# Editing a minibinder against a ferredoxin subunit

Our target was a non-heme iron oxygenase ferredoxin subunit from Actinomycetota.

Target sequence: MSFVRACSLADLKQDRPLGVHIGDVRVALVRSGDAIYAIHDECSHAKILLSVGDFDPEGPDGPTLECYGHGSRFDLQTGRPLELPATAPVPIYATAIEGDDVLVDLDNPIQES

Starting binder: QRRRRFTLVFAFRSKRGSRVVIRVNGLTRRQLLAAIRRARELRAEGAVDAVARYLRELKRKLQ

Computed backbone of the complex, before any changes:
């Protein structure tokens, strides 16, 4: 089974990033409108958690999380950095809802190339 | 075995830059896994619009 429980839907507040551990994997989750985004919680440039950074739902390029340490913004729909110093994408994951739980597919990260 | 039902939430940017969010309710486990497998195949082919079209058709079929 590739989909695992990440958190309750009630714990995932609108526009507030939530960092979770699923086994050894750190995942940042963001609920915004009808969407739920899941992205690896470590910035590709530095070992800083994206979930503690700023979420921007209204950027011209769509929703982003900003790396707290270096200011690079990551596109939540693709995992790609939008500006330096980060140059490599981070994995994003498919999400699902079962009852009141948010699930993520950790074994099949989505790669944007 | 319980009848587990899943809602797939799929959000991405289309080739034209538009934000696309597709929710597919009422999926069985097998349907969920098949949808992910097909979406991955279409993405690997570079066919982002086909991912959206596939998921929308799946949603319509489950109505």
């Amino acid at each position: 089974m590739s989909f695992v429980r990440a958190c309750s839907l009630a714990d995932l507040k609108q526009d507030r990033p939530l960092g979770v551990h699923i086994g050894d994997v750190r995942v940042a989750l963001v609920r915004s409108g009808d969407a739920i985004y899941a992205i690896h919680d470590e910035c590709s440039h530095a070992k800083i958690l994206l979930s503690v950074g700023d979420f921007d739902p209204e950027g011209p390029d769509g929703p982003t999380l900003e790396c707290y340490g270096h200011g690079s913004r990551f596109d939540l729909q693709t995992g790609r950095p939008l500006e330096l110093p980060a140059t490599a994408p981070v994995p994003i994951y498919a999400t699902a809802i079962e009852g009141d739980d948010v699930l993520v597919d950790l074994d099949n990260p989505i790669q944007e190339s | 075995q319980r009848r587990r039902r899943f809602t797939l939430v799929f959000a991405f940017r289309s080739k034209r830059g538009s934000r696309v969010v597709i929710r597919v309710n009422g999926l069985t486990r097998r349907q969920l896994l098949a949808a992910i497998r097909r979406a991955r195949e279409l993405r690997a082919e570079g066919a982002v619009d086909a991912v959206a079209r596939y998921l929308r058709e799946l949603k319509r079929k489950l109505q």

Every structure and outcome here was computed by a predictive model, and none was measured in an assay.

## p.Phe12Trp/p.Arg43Lys

Think of p.Phe12Trp/p.Arg43Lys as a predicted downgrade to binding. The binder's Phe12 had grazed target Gln77, and its Arg43 had rested on target Ile110. The mutant could not be placed reliably, and we could not say which edit was responsible.

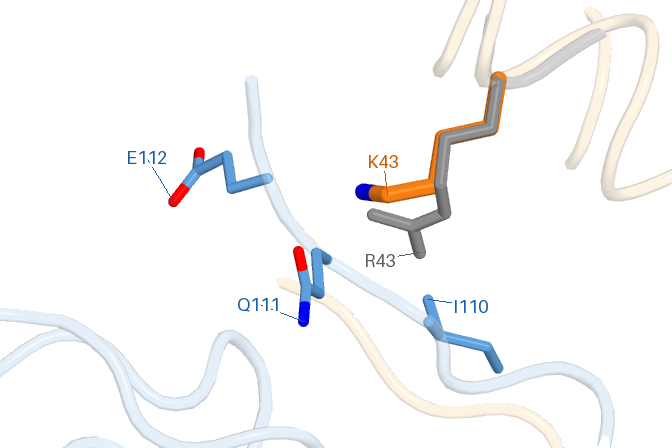
The p.Arg43Lys edit near target Ile110, Gln111 and Glu112, with the old side chain gray, the new one orange and target residues blue. Only one of the repeated predictions is pictured each time, with dashes for its possible hydrogen bonds; the text counts only contacts that most of the models share.

## p.Thr7Leu

Applied to the starting design, p.Thr7Leu was predicted to disfavor binding. Thr7, in the binder's first strand, had made a backbone hydrogen bond with target Ile97, and leucine left the docking uncertain. Perhaps threonine's preference for strands had supported that pairing.

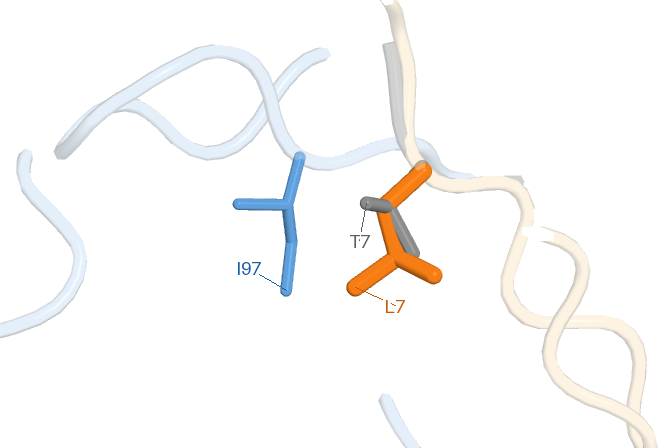
The p.Thr7Leu edit beside target Ile97.

## p.Arg23Met

With p.Arg23Met, the binder was expected to bind about equally well, so the edit was not kept. In the second strand, methionine still lay against target Asp34 but lost arginine's hydrogen bond to its backbone. A new bond from binder Arg40 to the backbone of target Asn108 may have compensated.

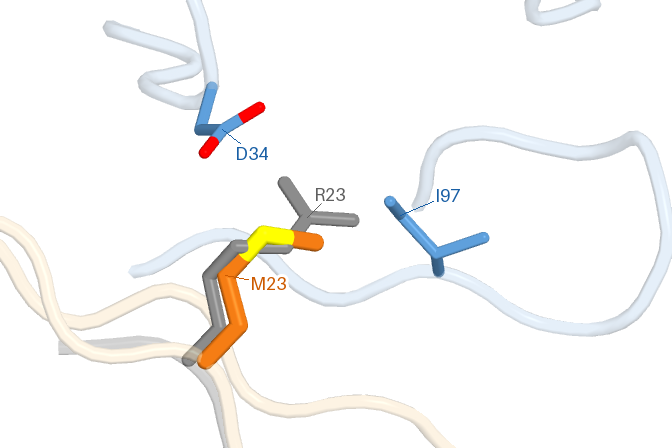
The p.Arg23Met edit with target Asp34 and Ile97.

## p.Leu8Phe

Under p.Leu8Phe, predicted binding was worse. The binder's Leu8 had only brushed target Thr95, yet phenylalanine left no dependable binding arrangement. That faint contact did not explain the loss.

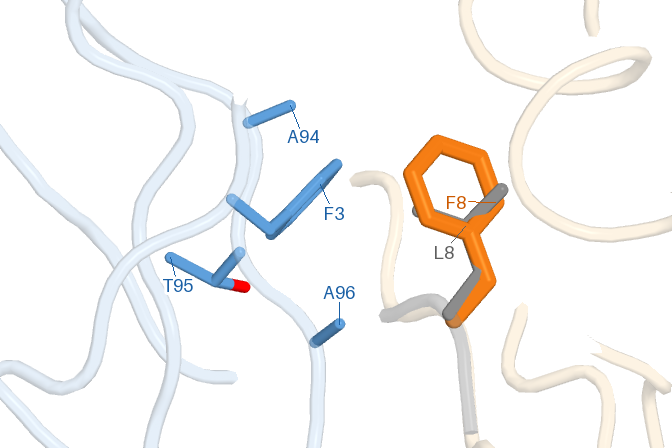
The p.Leu8Phe edit near target Phe3, Ala94, Thr95 and Ala96.

## p.Val9His

We could count p.Val9His as a downgrade in modelled binding. The binder's Val9 had nestled against target Ala35 and Ile97, and with histidine the model could not settle on a placement. A polar ring probably suited this greasy patch poorly.

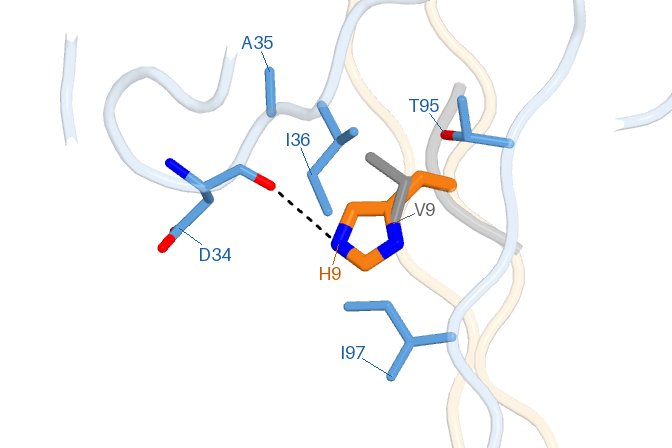
The p.Val9His edit near target Ala35 and Ile97.

## p.Val9Ser/p.Phe10Met

Made together, p.Val9Ser/p.Phe10Met disfavored predicted binding. Again the docking was unreliable. The binder's Phe10 had no stable target contact, so I suspected the small, polar serine facing target Ala35 and Ile97, though the edits were not separated.

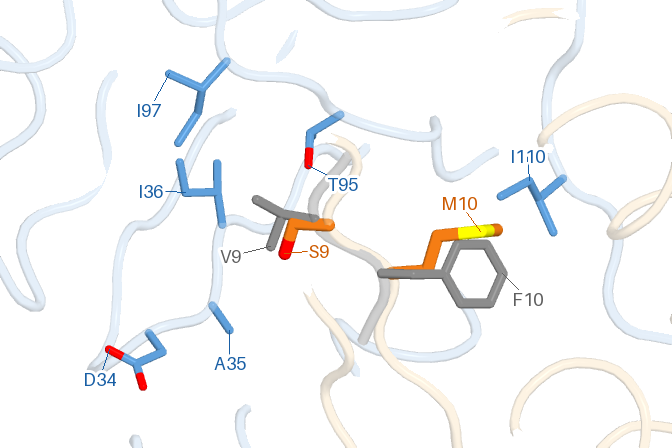
The p.Val9Ser/p.Phe10Met mutant laid onto the earlier design's pose, near target Ala35, Ile97 and Ile110.

## p.Ala11Asn

With p.Ala11Asn in place, the binder was predicted to bind far better. Asparagine kept alanine's contact with target Tyr37 and added a hydrogen bond to the backbone of target Ile36. Its short amide plausibly anchored the first strand, where binder Val9 now also reached target Ile36 and binder Arg13 gained a hydrogen bond to target Gln77. This became the best design so far.

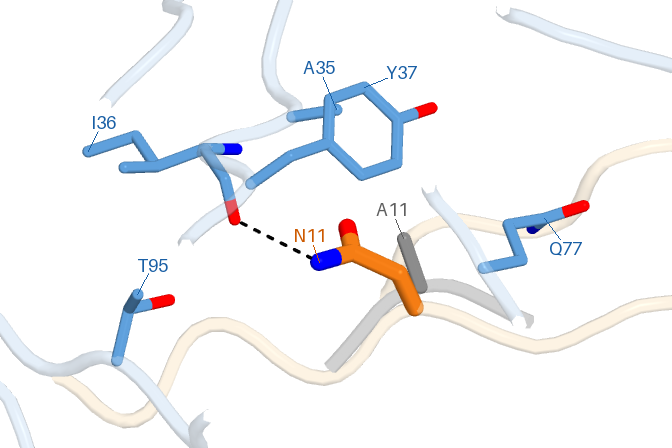
The p.Ala11Asn edit with target Ile36, Tyr37 and Gln77.

## p.Arg23Lys/p.Leu32Lys

Under p.Arg23Lys/p.Leu32Lys, computed binding was far worse, and the complex became uncertain. The binder's Arg23 had bonded to the backbone of target Asp34, while Leu32, in its first helix, had covered target Phe3 and Ala96. Since position 23 had tolerated methionine, a charge on that hydrophobic surface seemed the likelier problem.

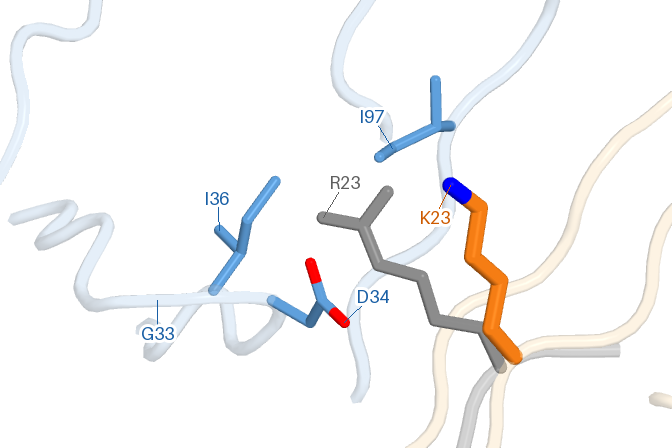
The p.Arg23Lys edit near target Gly33, Asp34 and Ile36.

## p.Arg19Pro/p.Val21Thr

Think of p.Arg19Pro/p.Val21Thr as a large predicted upgrade. In the binder's second strand, proline retained contact with target Pro63 but gave up arginine's hydrogen bond to the backbone of target Pro57. Threonine, like valine, lay against target Asp34 and Ala35. Binder Arg13 also lost its new bond to target Gln77, so the contacts did not explain the gain. We carried both edits forward.

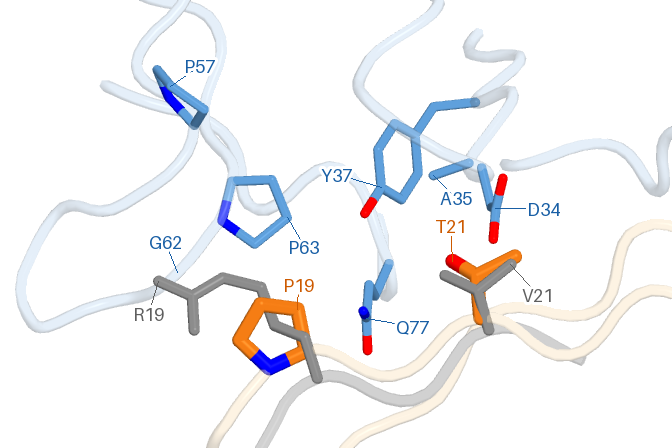
The p.Arg19Pro/p.Val21Thr edits with target Asp34, Ala35, Pro57 and Pro63.

## p.Arg4Met/p.Thr7Val/p.Arg13Asn/p.Arg23Gln

Applied to the best design so far, p.Arg4Met/p.Thr7Val/p.Arg13Asn/p.Arg23Gln strongly disfavored predicted binding. No trustworthy complex emerged. The edits removed the arginines that formed salt bridges with target Glu98 and Asp75, and altered the residues bonded to the backbones of target Ile97 and Asp34. No single edit could be blamed.

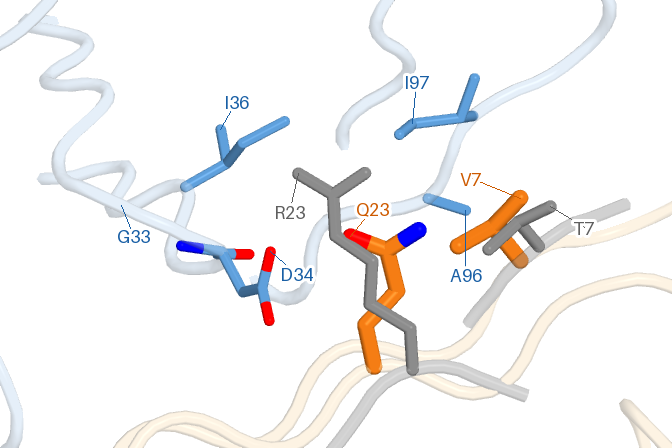
The p.Arg23Gln and p.Thr7Val edits near target Asp34 and Ile97, with the mutant laid onto the earlier design's pose.

## p.Arg4Gln

Given p.Arg4Gln alone, the binder was expected to bind worse. In this binder loop, arginine's packing and salt bridge with target Glu98 gave way to a hydrogen bond. A neutral amide apparently could not replace the long, charged side chain, even though binder Arg43 gained a salt bridge with target Glu112.

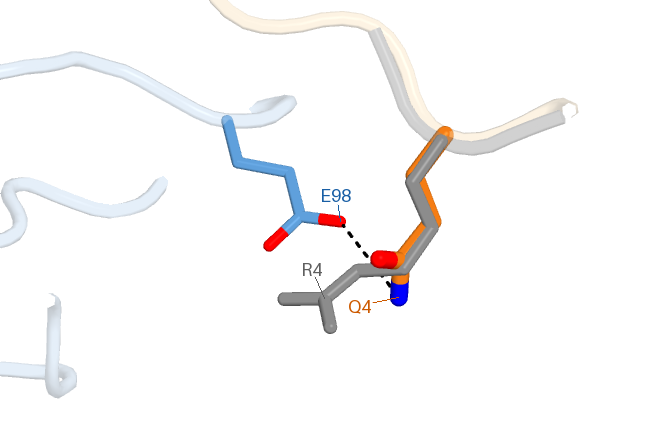
The p.Arg4Gln edit beside target Glu98.

## p.Arg13Gln/p.Arg29Thr

Under p.Arg13Gln/p.Arg29Thr, modelled binding was essentially unaffected, and neither edit was kept. The binder's Arg13 had formed a salt bridge with target Asp75 and a hydrogen bond to the backbone of target Asp61, whereas glutamine only skimmed that region. Thr29 preserved the helix's contact with target Met1. Those polar bonds seemed dispensable here, perhaps because water competed for them.

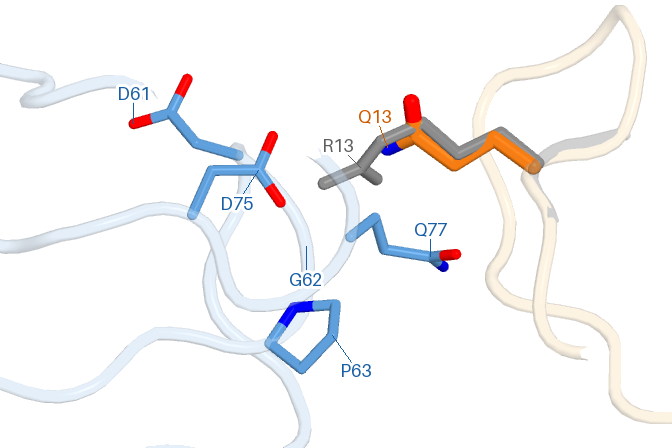
The p.Arg13Gln edit with target Asp61, Asp75 and Gln77.

## p.Thr21Ile/p.Arg43Ala

We could regard p.Thr21Ile/p.Arg43Ala as a large downgrade in predicted binding. Isoleucine still touched target Asp34 and Ala35, while alanine lost arginine's glancing contact with target Ile110. Such modest changes did not account for the drop.

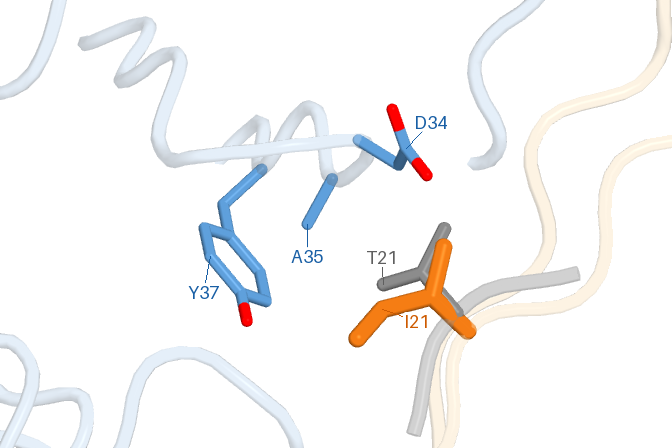
The p.Thr21Ile edit with target Asp34, Ala35 and Tyr37.

## p.Asn11Pro/p.Val51Thr

Together, p.Asn11Pro/p.Val51Thr strongly disfavored computed binding. Proline stayed against target Tyr37 but lost asparagine's hydrogen bond to target Ile36, and may have distorted the strand. Binder position 51, in the second helix, made no lasting target contact either way, which pointed toward proline without proving it.

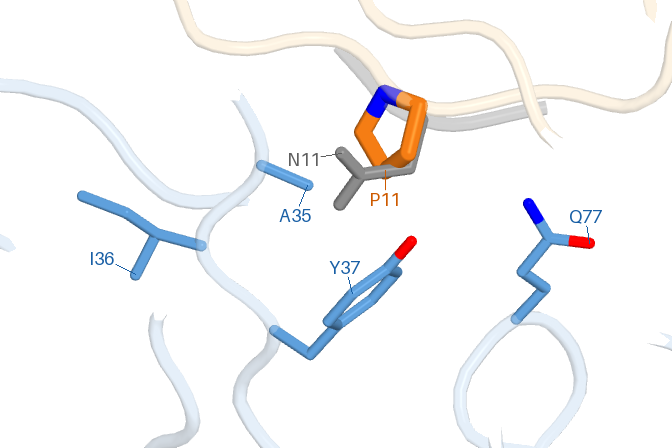
The p.Asn11Pro edit with target Ile36 and Tyr37.

## p.Phe6Tyr/p.Val9Ile/p.Ile36Ala/p.Arg43Val

With p.Phe6Tyr/p.Val9Ile/p.Ile36Ala/p.Arg43Val, the binder was predicted to bind better. Its Tyr6 kept the contacts with target Glu98 and Leu103. Its Ile9 held target Ile36 and Ile97 and the backbone pairing with Thr95, but left Ala35. In the helix, Ala36 still met target Phe3, and Val43 settled against target Ile110 and Glu112.

Elsewhere, binder Leu8 gained contact with target Phe3, and binder Phe10 with target Ala94 and Ile110, although binder Arg4 lost its salt bridge. Closer hydrophobic packing was a plausible explanation, but no edit could take sole credit. The whole set joined the best design so far.

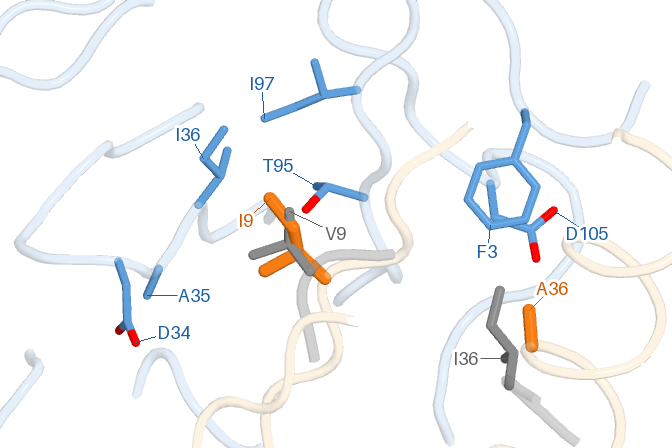
The p.Val9Ile and p.Ile36Ala edits near target Phe3, Ile36, Thr95 and Ile97.

## p.Asn11Phe/p.Thr21Lys

Under p.Asn11Phe/p.Thr21Lys, predicted binding was far worse. Phenylalanine touched target Tyr37 and Gln77 but, like proline, lacked the hydrogen bond to target Ile36. Lysine barely reached target Ala35, and binder Pro19 came away from target Pro63 and Gln77. Either edit might have unseated the strands.

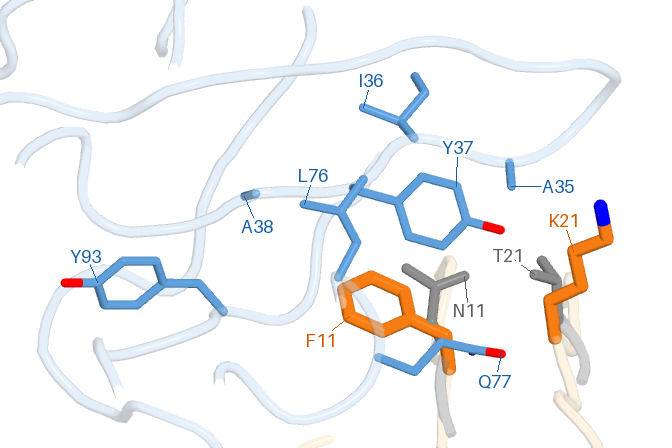
The p.Asn11Phe/p.Thr21Lys edits with target Ala35, Ile36, Tyr37 and Gln77.

## p.Arg29Trp

Think of p.Arg29Trp as neutral for predicted binding. Arginine had grazed target Ser2, and tryptophan instead leaned on target Phe3. Binder Leu8 lost its own contact with that ring, so the changes may have cancelled. The edit was not retained.

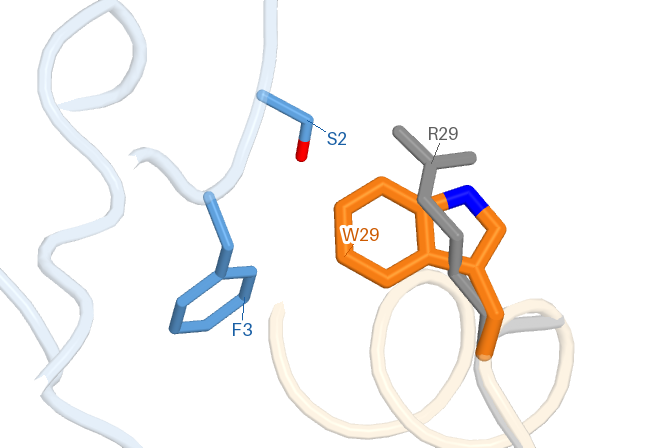
The p.Arg29Trp edit with target Ser2 and Phe3.

## p.Leu8Val/p.Arg23His

Applied to the best design so far, p.Leu8Val/p.Arg23His disfavored modelled binding. Histidine preserved arginine's packing and hydrogen bond with target Asp34, but valine scarcely reached target Phe3, and binder Pro19 slipped off target Pro63. Given the earlier phenylalanine result, position 8 seemed to prefer leucine's size and shape.

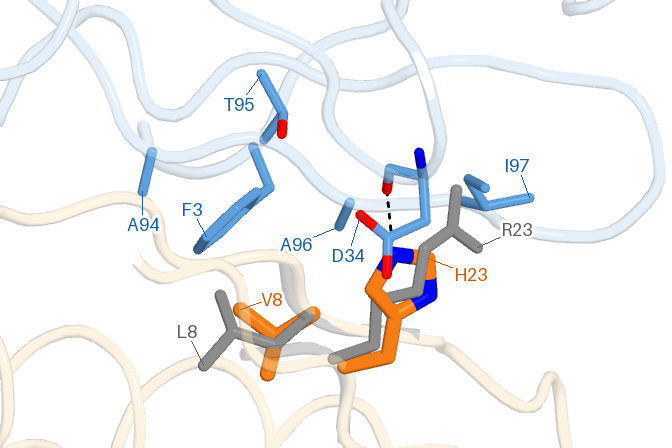
The p.Leu8Val/p.Arg23His edits with target Phe3, Asp34, Thr95 and Ala96.

## p.Leu32Trp/p.Ala44Arg

With p.Leu32Trp/p.Ala44Arg, the binder was expected to bind far worse. Tryptophan kept target Phe3 and Ala96 and added Leu103, while arginine lost alanine's backbone-to-backbone bond with target Ser113. Binder Leu8 and Phe10 left target Phe3 and Ala94, respectively. Extra bulk may have pried the interface apart, though either edit could have done it.

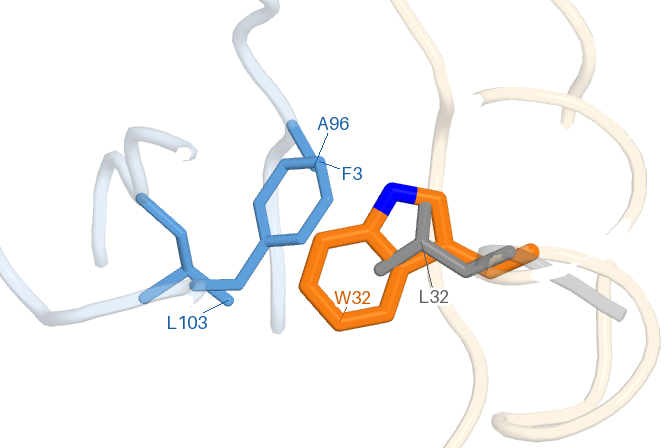
The p.Leu32Trp edit with target Phe3, Ala96 and Leu103.

## What this target wanted

The overall best design combined p.Ala11Asn, p.Arg19Pro/p.Val21Thr and p.Phe6Tyr/p.Val9Ile/p.Ile36Ala/p.Arg43Val. It was predicted to bind far better than the start, with a confidently modelled interface.

Final binder: QRRRRYTLIFNFRSKRGSPVTIRVNGLTRRQLLAAARRARELVAEGAVDAVARYLRELKRKLQ

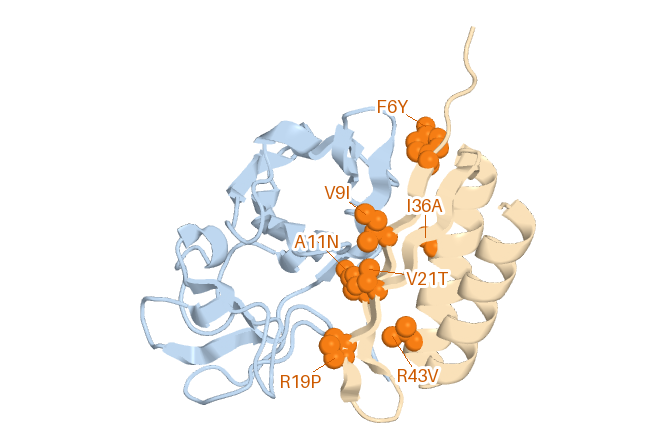
The final complex, with the target pale blue, the binder pale orange and side chains that differ from the start as orange spheres.

The predictions favored a binder strand paired with target Thr95 and Ile97, carrying Thr7, Leu8 and a branched hydrophobic residue at position 9. The clearest single gain came from binder Asn11, whose amide reached the backbone of target Ile36. Binder Arg4 and an aromatic residue at position 6 suited the area around target Glu98, while Pro19 and Thr21 were favored as a pair.

On the binder's helix, the predictions favored Leu32 and Ala36 against target Phe3, Val43 against target Ile110, and Ala44 beside target Ser113, though none was tested alone. Binder positions 13, 23 and 29 tolerated some substitution.

They disfavored polar residues at binder position 9, a larger or smaller residue at 8, and mutants that replaced Asn11 or Thr21, or put charge or bulk at 32.